Client: What surface does this minibinder cover on its target, the ribonuclease P protein component from Actinomycetota?

Consultant: A stretch of helices, strands and loops, rich in arginine and lysine, with a hydrophobic patch among the charges. The structures and binding effects here are computed, so however plausible they sound, none is a measurement.

Client: Here is the target: MLARAHRMRDGDAFRHTMRRGTKGVAPTLVVHAVTAPEPADSSVGFVVSKAVGSAVDRNRVKRRLRHLMRDRIDDLQDPTWVVVRALPPAAQAPSSSLSRDLDRAMTRALNGRRR

And the 90-residue starting binder: QEGEGEEEEEEEEEELELNEYFLEYEFTVFLDDFEEFIEYVEEKRREGEGGGRLSEEEERELRRLLRRFLRSFVRYLLAFARFEELRRRQ

This is the structural model for those sequences.
């Protein structure tokens, strides 16, 4: 599936994005974003804080965020490495709140990169 | 040079936190690879129902998926070892 092709699998990309990426903060999540170096394509990594809950709860939050990112990753104009970091409120947030927060955080992180 | 000690402690805590996130990240990569492997095995089991009728292409894909999740599992274990090392130094 297309979502698997955009899953971040490079640990160096993950570390670079976390250390050097621009952050966009929202109540349920933080987005880190950085322009991917050529010839890399866009990819998305996910991290769920241990404070969110059990491994089962964290995996559920991750799957919800991955689903929401599937529709958004293809809209990026330039190749971008993205890491989505879930915060504790994400565990109990409705999908509408996660979707809104993801859009906000993505916009904030991507606008910080421009210029 | 007491200010230098405080900065080192903050940097060590930031590195520990980053490595904790990295450990969680590597676990999710492993879990995805494992699930993909299991899904493929179950699909081919149903299609074959009692026959050993994997094609050469299907056998190559099975081996590819197997190696992929084993590699990601090793990466997870290495991330865990690194995180435990950093935690002990705290």
């Amino acid at each position: 599936m297309l979502a698997r092709a955009h899953r971040m699998r490079d640990g160096d990309a993950f570390r670079h994005t976390m250390r050097r990426g621009t952050k966009g903060v929202a109540p349920t999540l933080v987005v880190h974003a950085v322009t991917a170096p050529e010839p890399a394509d866009s990819s998305v990594g996910f991290v769920v804080s241990k404070a969110v809950g059990s491994a089962v709860d964290r995996n559920r939050v991750k799957r919800r965020l991955r689903h929401l990112m599937r529709d958004r990753i293809d809209d990026l104009q330039d190749p971008t490495w993205v890491v989505v970091r879930a915060l504790p409120p994400a565990a109990q947030a409705p999908s509408s709140s996660l979707s809104r927060d993801l859009d906000r955080a993505m916009t904030r992180a991507l606008n910080g990169r421009r210029r | 040079q007491e200010g230098e000690g405080e900065e080192e402690e903050e940097e060590e805590e930031e590195e520990l936190e980053l490595n904790e996130y990295f450990l969680e990240y590597e676990f999710t990569v492993f879990l995805d690879d494992f699930e993909e492997f299991i899904e493929y095995v179950e699909e081919k089991r149903r299609e074959g129902e009692g026959g050993g009728r994997l094609s050469e292409e299907e056998e190559r894909e099975l081996r590819r998926l197997l190696r992929r999740f084993l590699r990601s599992f090793v990466r997870y274990l290495l991330a865990f070892a690194r995180f435990e090392e950093l935690r002990r130094r705290q």

Each mutant is compared with the baseline, the best design so far. Binder L18 rests against target M18 and R19. What does L18F do?

Consultant: Predicted binding is about the same, so leucine stays. The ring reaches target F14 and R15 as well, but the extra contact seems to add little.

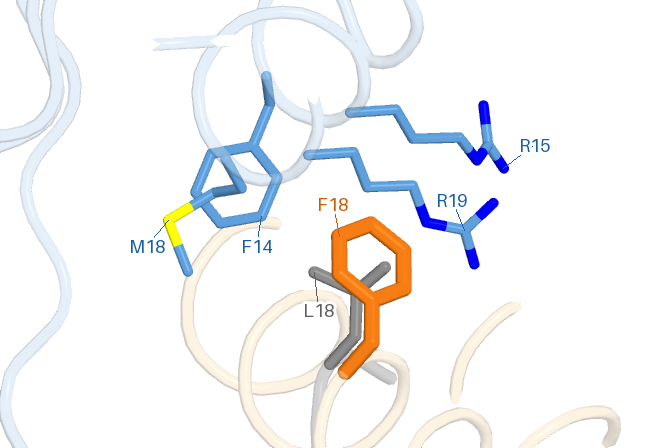
L18F beside target F14, R15, M18 and R19, with the old side chain gray, the new one orange and target residues blue. Here and below, any dashes link polar atoms that lie close in one sampled model; the description keeps to bonds found in a majority of the models.

Client: Y25, also on the binder's first helix, hydrogen-bonds to the backbone of target M8, R9 and D10 and lies against M8 and F14. What about Y25D?

Consultant: That mutant is predicted to bind far more weakly, with no reliable bound arrangement. Aspartate probably can neither reach that backbone nor cover the hydrophobic side chains.

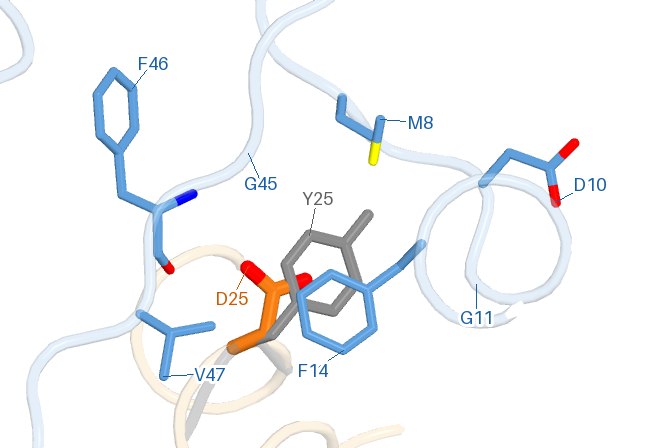
Y25D laid onto the baseline's pose, near target M8, D10 and F14.

Client: Binder E24 forms a salt bridge with target R58. And E24K?

Consultant: Much weaker binding is predicted, and the binder cannot be placed with confidence. Lysine likely turns attraction to this positive surface into repulsion.

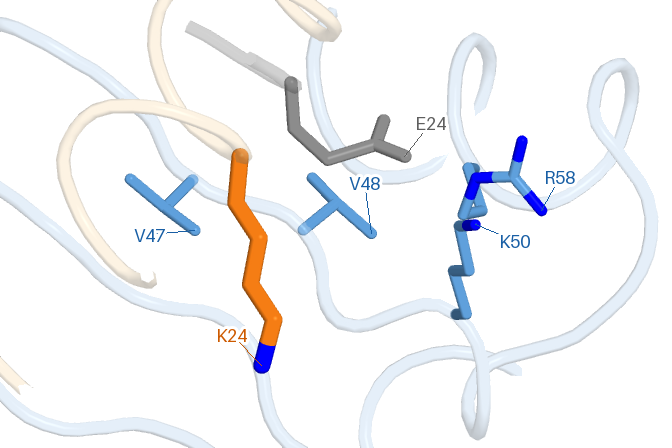
E24K with target V47, V48, K50 and R58.

Client: Binder D33 pairs with target R9. How does D33N fare?

Consultant: It is predicted to bind more weakly. Asparagine holds no lasting contact despite its similar size, which suggests the charge is what counts.

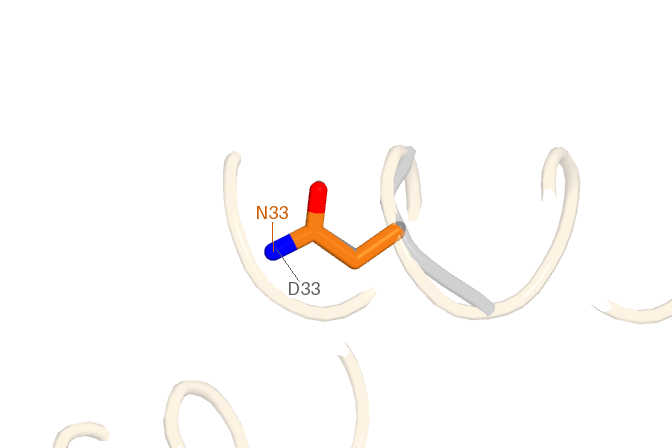
D33N, with the old binder laid onto the new pose and no target residue close enough to draw.

Client: D32E lengthens a binder acid that bridges to target R7, K62 and R66. What follows?

Consultant: No real change in predicted binding, so D32 remains. Glutamate pairs with target R7, R9 and R66, while binder T28 loses K62 and binder F22 trades G11 for M18 and R19. The gains and losses may cancel.

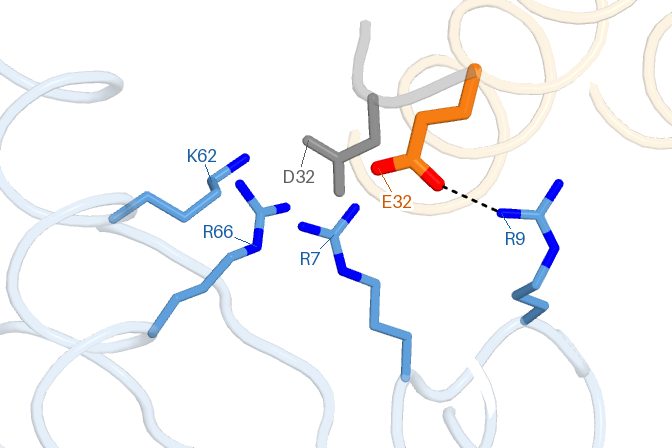
D32E among target R7, R9, K62 and R66.

Client: Binder F22 sits against G11, F14 and R15 on a target helix. What about F22V?

Consultant: The prediction is far weaker binding. Valine still meets F14 and R15 but loses G11, and binder R68 now lies near target R4, a like charge. Glycine leaves room on a helix surface that the ring probably fills better.

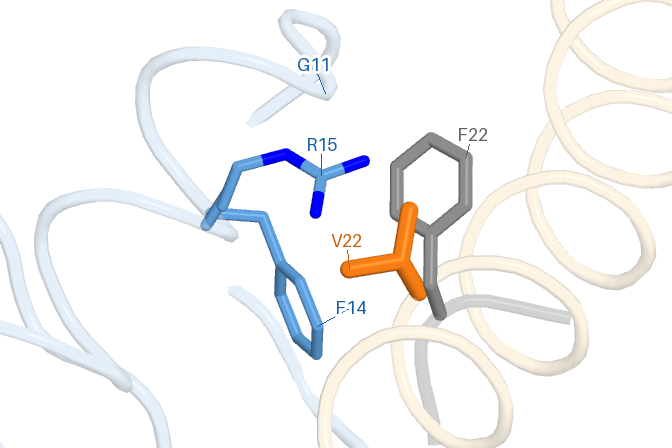
F22V with target G11, F14 and R15.

Client: On the binder's second helix, R75 lies close to target R9, another positive charge. And R75L?

Consultant: Modelled binding holds level, and the baseline keeps R75. Leucine has no persistent partner, and any repulsion it removes was apparently minor.

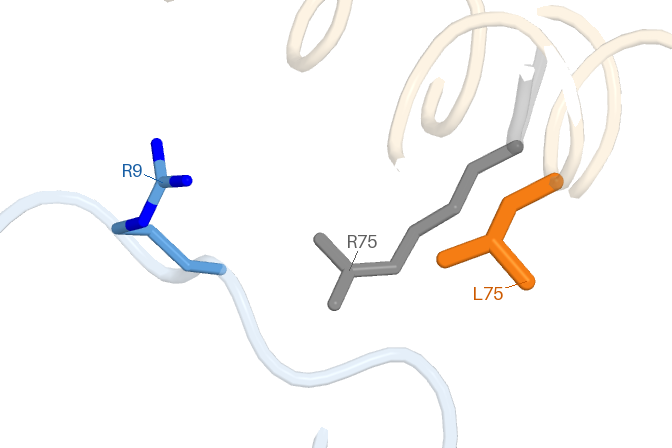
R75L near target R9.

Client: What if F22D puts an acid where the ring meets target G11, F14 and R15?

Consultant: It is expected to bind much more weakly, and no dependable placement emerges. Losing the ring and pressing a charge against target F14 are both likely costs.

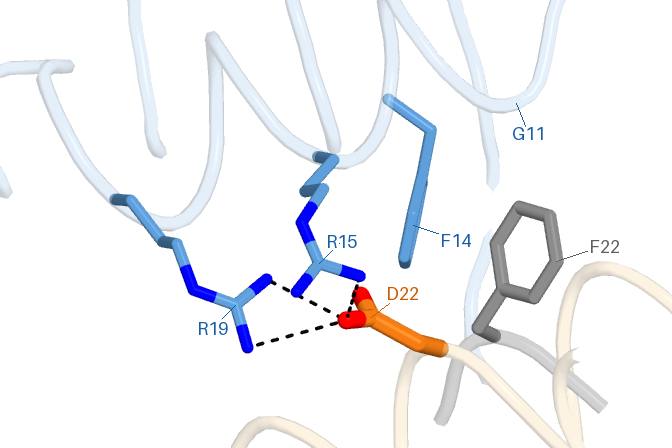
F22D with target G11, F14, R15 and R19.

Client: Binder R68, on the second helix, touches target R9 despite their like charges. What does R68Y do?

Consultant: This mutant is predicted to bind more tightly and becomes the baseline. Tyrosine leans on target R4, and the first helix gains contacts: binder E24 with target V47, Y25 with G45, and T28 with F46. Relieving the repulsion may let the binder settle closer to the target's strand.

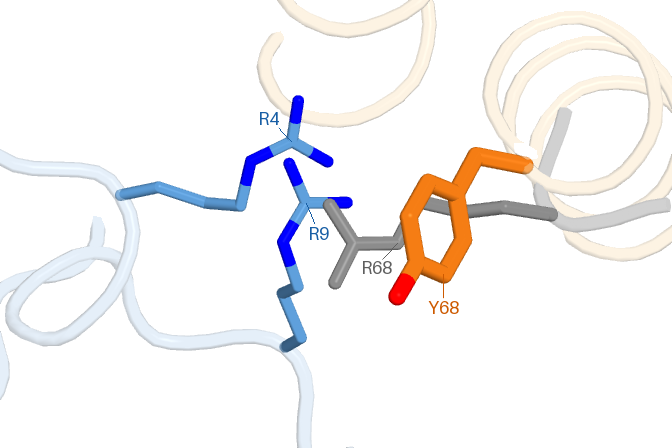
R68Y with target R4 and R9.

Client: Binder Y21 contacts target F14, M18, V47 and R85, and hydrogen-bonds to R85. How about Y21M?

Consultant: Tighter binding is predicted, so M21 joins Y68 in the baseline. Methionine keeps M18, V47 and R85 but gives up F14 and the hydrogen bond, and binder Y68 leaves target R4. Those contacts don't explain the gain, though a flexible side chain may fit more easily.

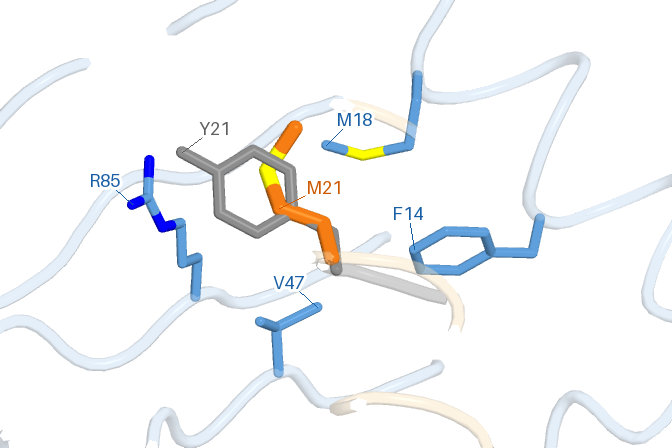
Y21M with target F14, M18, V47 and R85.

Client: Binder E26 has no consistent contact with the target. What happens with E26R?

Consultant: Predicted affinity is essentially unchanged, and the substitution is not kept. Arginine hydrogen-bonds to the backbone of target R9, but binder R75 loses its own bond there, so one may simply replace the other.

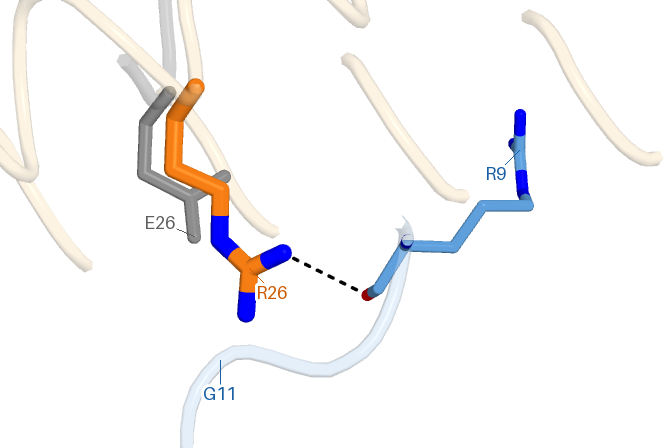
E26R near target R9 and G11.

Client: F22 still covers target G11, F14 and R15 in this baseline. And F22N?

Consultant: It is predicted to bind more weakly. Asparagine touches only F14, and is probably too small and polar to stand in for the ring.

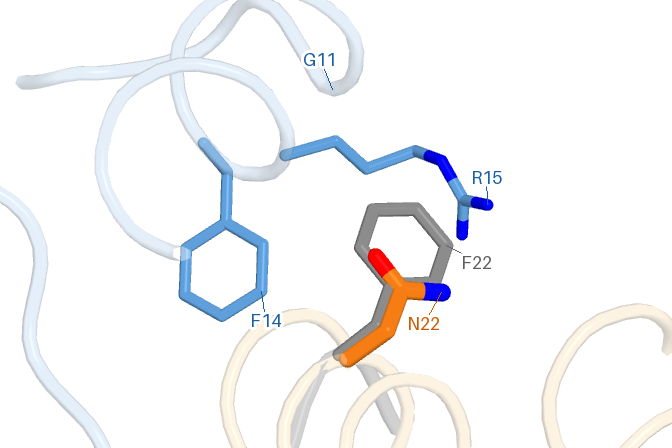
F22N with target G11, F14 and R15.

Client: Binder E36 now forms salt bridges with target R4 and R7. What about shortening it with E36D?

Consultant: Computed binding is much the same, so E36 stays. Aspartate keeps those bridges, and binder D32 adds contact with target R66. Length seems to matter little for this acid.

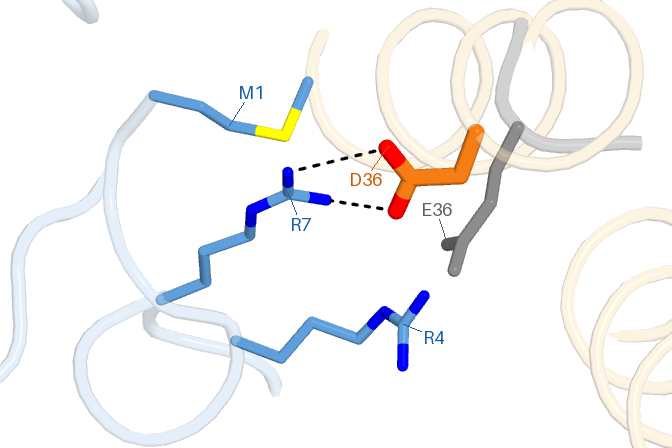
E36D with target M1, R4 and R7.

Client: F22I swaps the ring on target G11, F14 and R15 for a branched hydrophobic side chain. The result?

Consultant: Predicted binding weakens sharply. Like valine, isoleucine keeps F14 and R15 but misses G11. Binder M21, Y25 and F27 lose target V47, G45 and R58 respectively, although binder E24 gains K50 and Y68 regains R4. Asparagine cost less, so hydrophobicity alone seems insufficient, and the ring's shape probably matters.

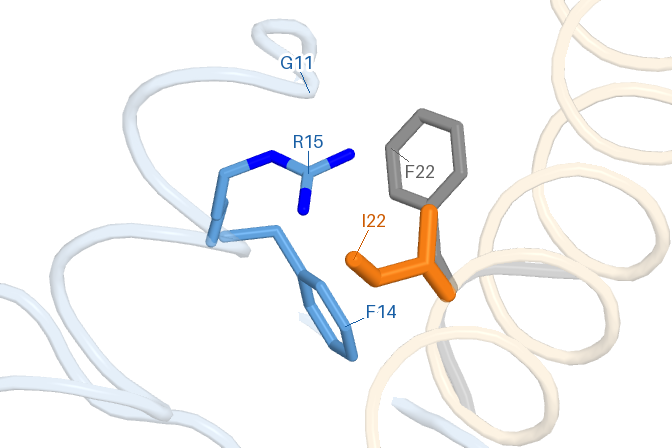
F22I with target G11, F14 and R15.

Client: Binder Y25 now hydrogen-bonds to the backbone of target M8 and touches M8, F14 and G45. What does Y25L do?

Consultant: The mutant is predicted to bind far more weakly, without a trustworthy bound position. Leucine, like aspartate, lacks both ring and hydroxyl. Either loss could be responsible, and these substitutions don't separate them.

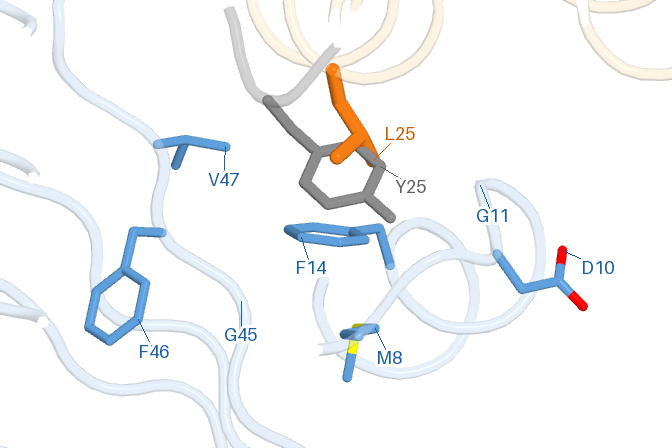
Y25L with target M8, F14, G45 and their neighbours.

Client: Binder M21 lies against target M18, V47 and R85. And M21E?

Consultant: Weaker binding is predicted, so methionine stays. Glutamate forms a salt bridge with R85 but loses M18 and V47. The charge pair apparently doesn't repay the lost hydrophobic contact.

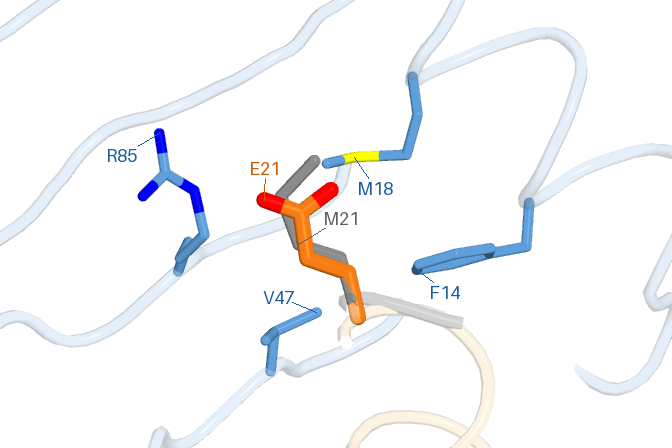
M21E with target F14, M18, V47 and R85.

Client: Which design comes out best overall?

Consultant: The one carrying R68Y and Y21M, which has a confidently modelled interface and is predicted to bind far more tightly than the start: QEGEGEEEEEEEEEELELNEMFLEYEFTVFLDDFEEFIEYVEEKRREGEGGGRLSEEEERELRRLLRYFLRSFVRYLLAFARFEELRRRQ

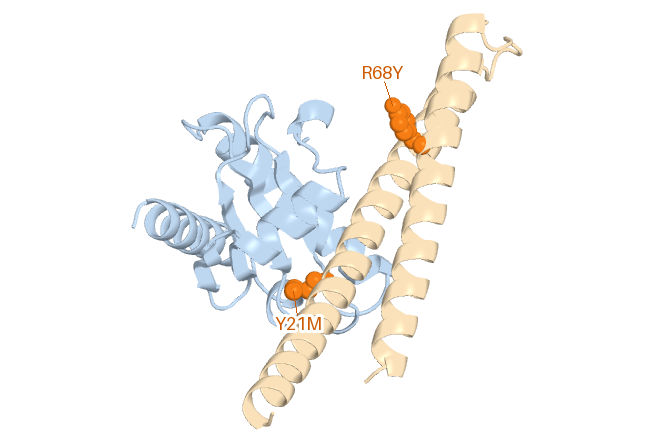
The whole final complex, target pale blue and binder pale orange, with M21 and Y68 as orange spheres.

Client: So what does this target want from a binder?

Consultant: The predictions favor a helix with uncharged side chains over the hydrophobic patch. That means phenylalanine at binder position 22 against target G11, F14 and R15, tyrosine at 25 reaching the backbone of target M8, and methionine at 21 against target M18 and V47.

Around that core they favor acids: binder D33 for target R9, and either aspartate or glutamate at 32 and 36 for the nearby basic residues. Glutamate is strongly preferred to lysine at 24, although it ends up against target V47 and S49 without its original salt bridge. On the second helix, tyrosine is preferred to arginine at 68, while positions 18, 26 and 75 tolerate the substitutions tried.

They argue against replacing the rings at 22 and 25 with smaller side chains, reversing the charge at 24, neutralizing 33, or putting an acid at 21, even on a target this positive.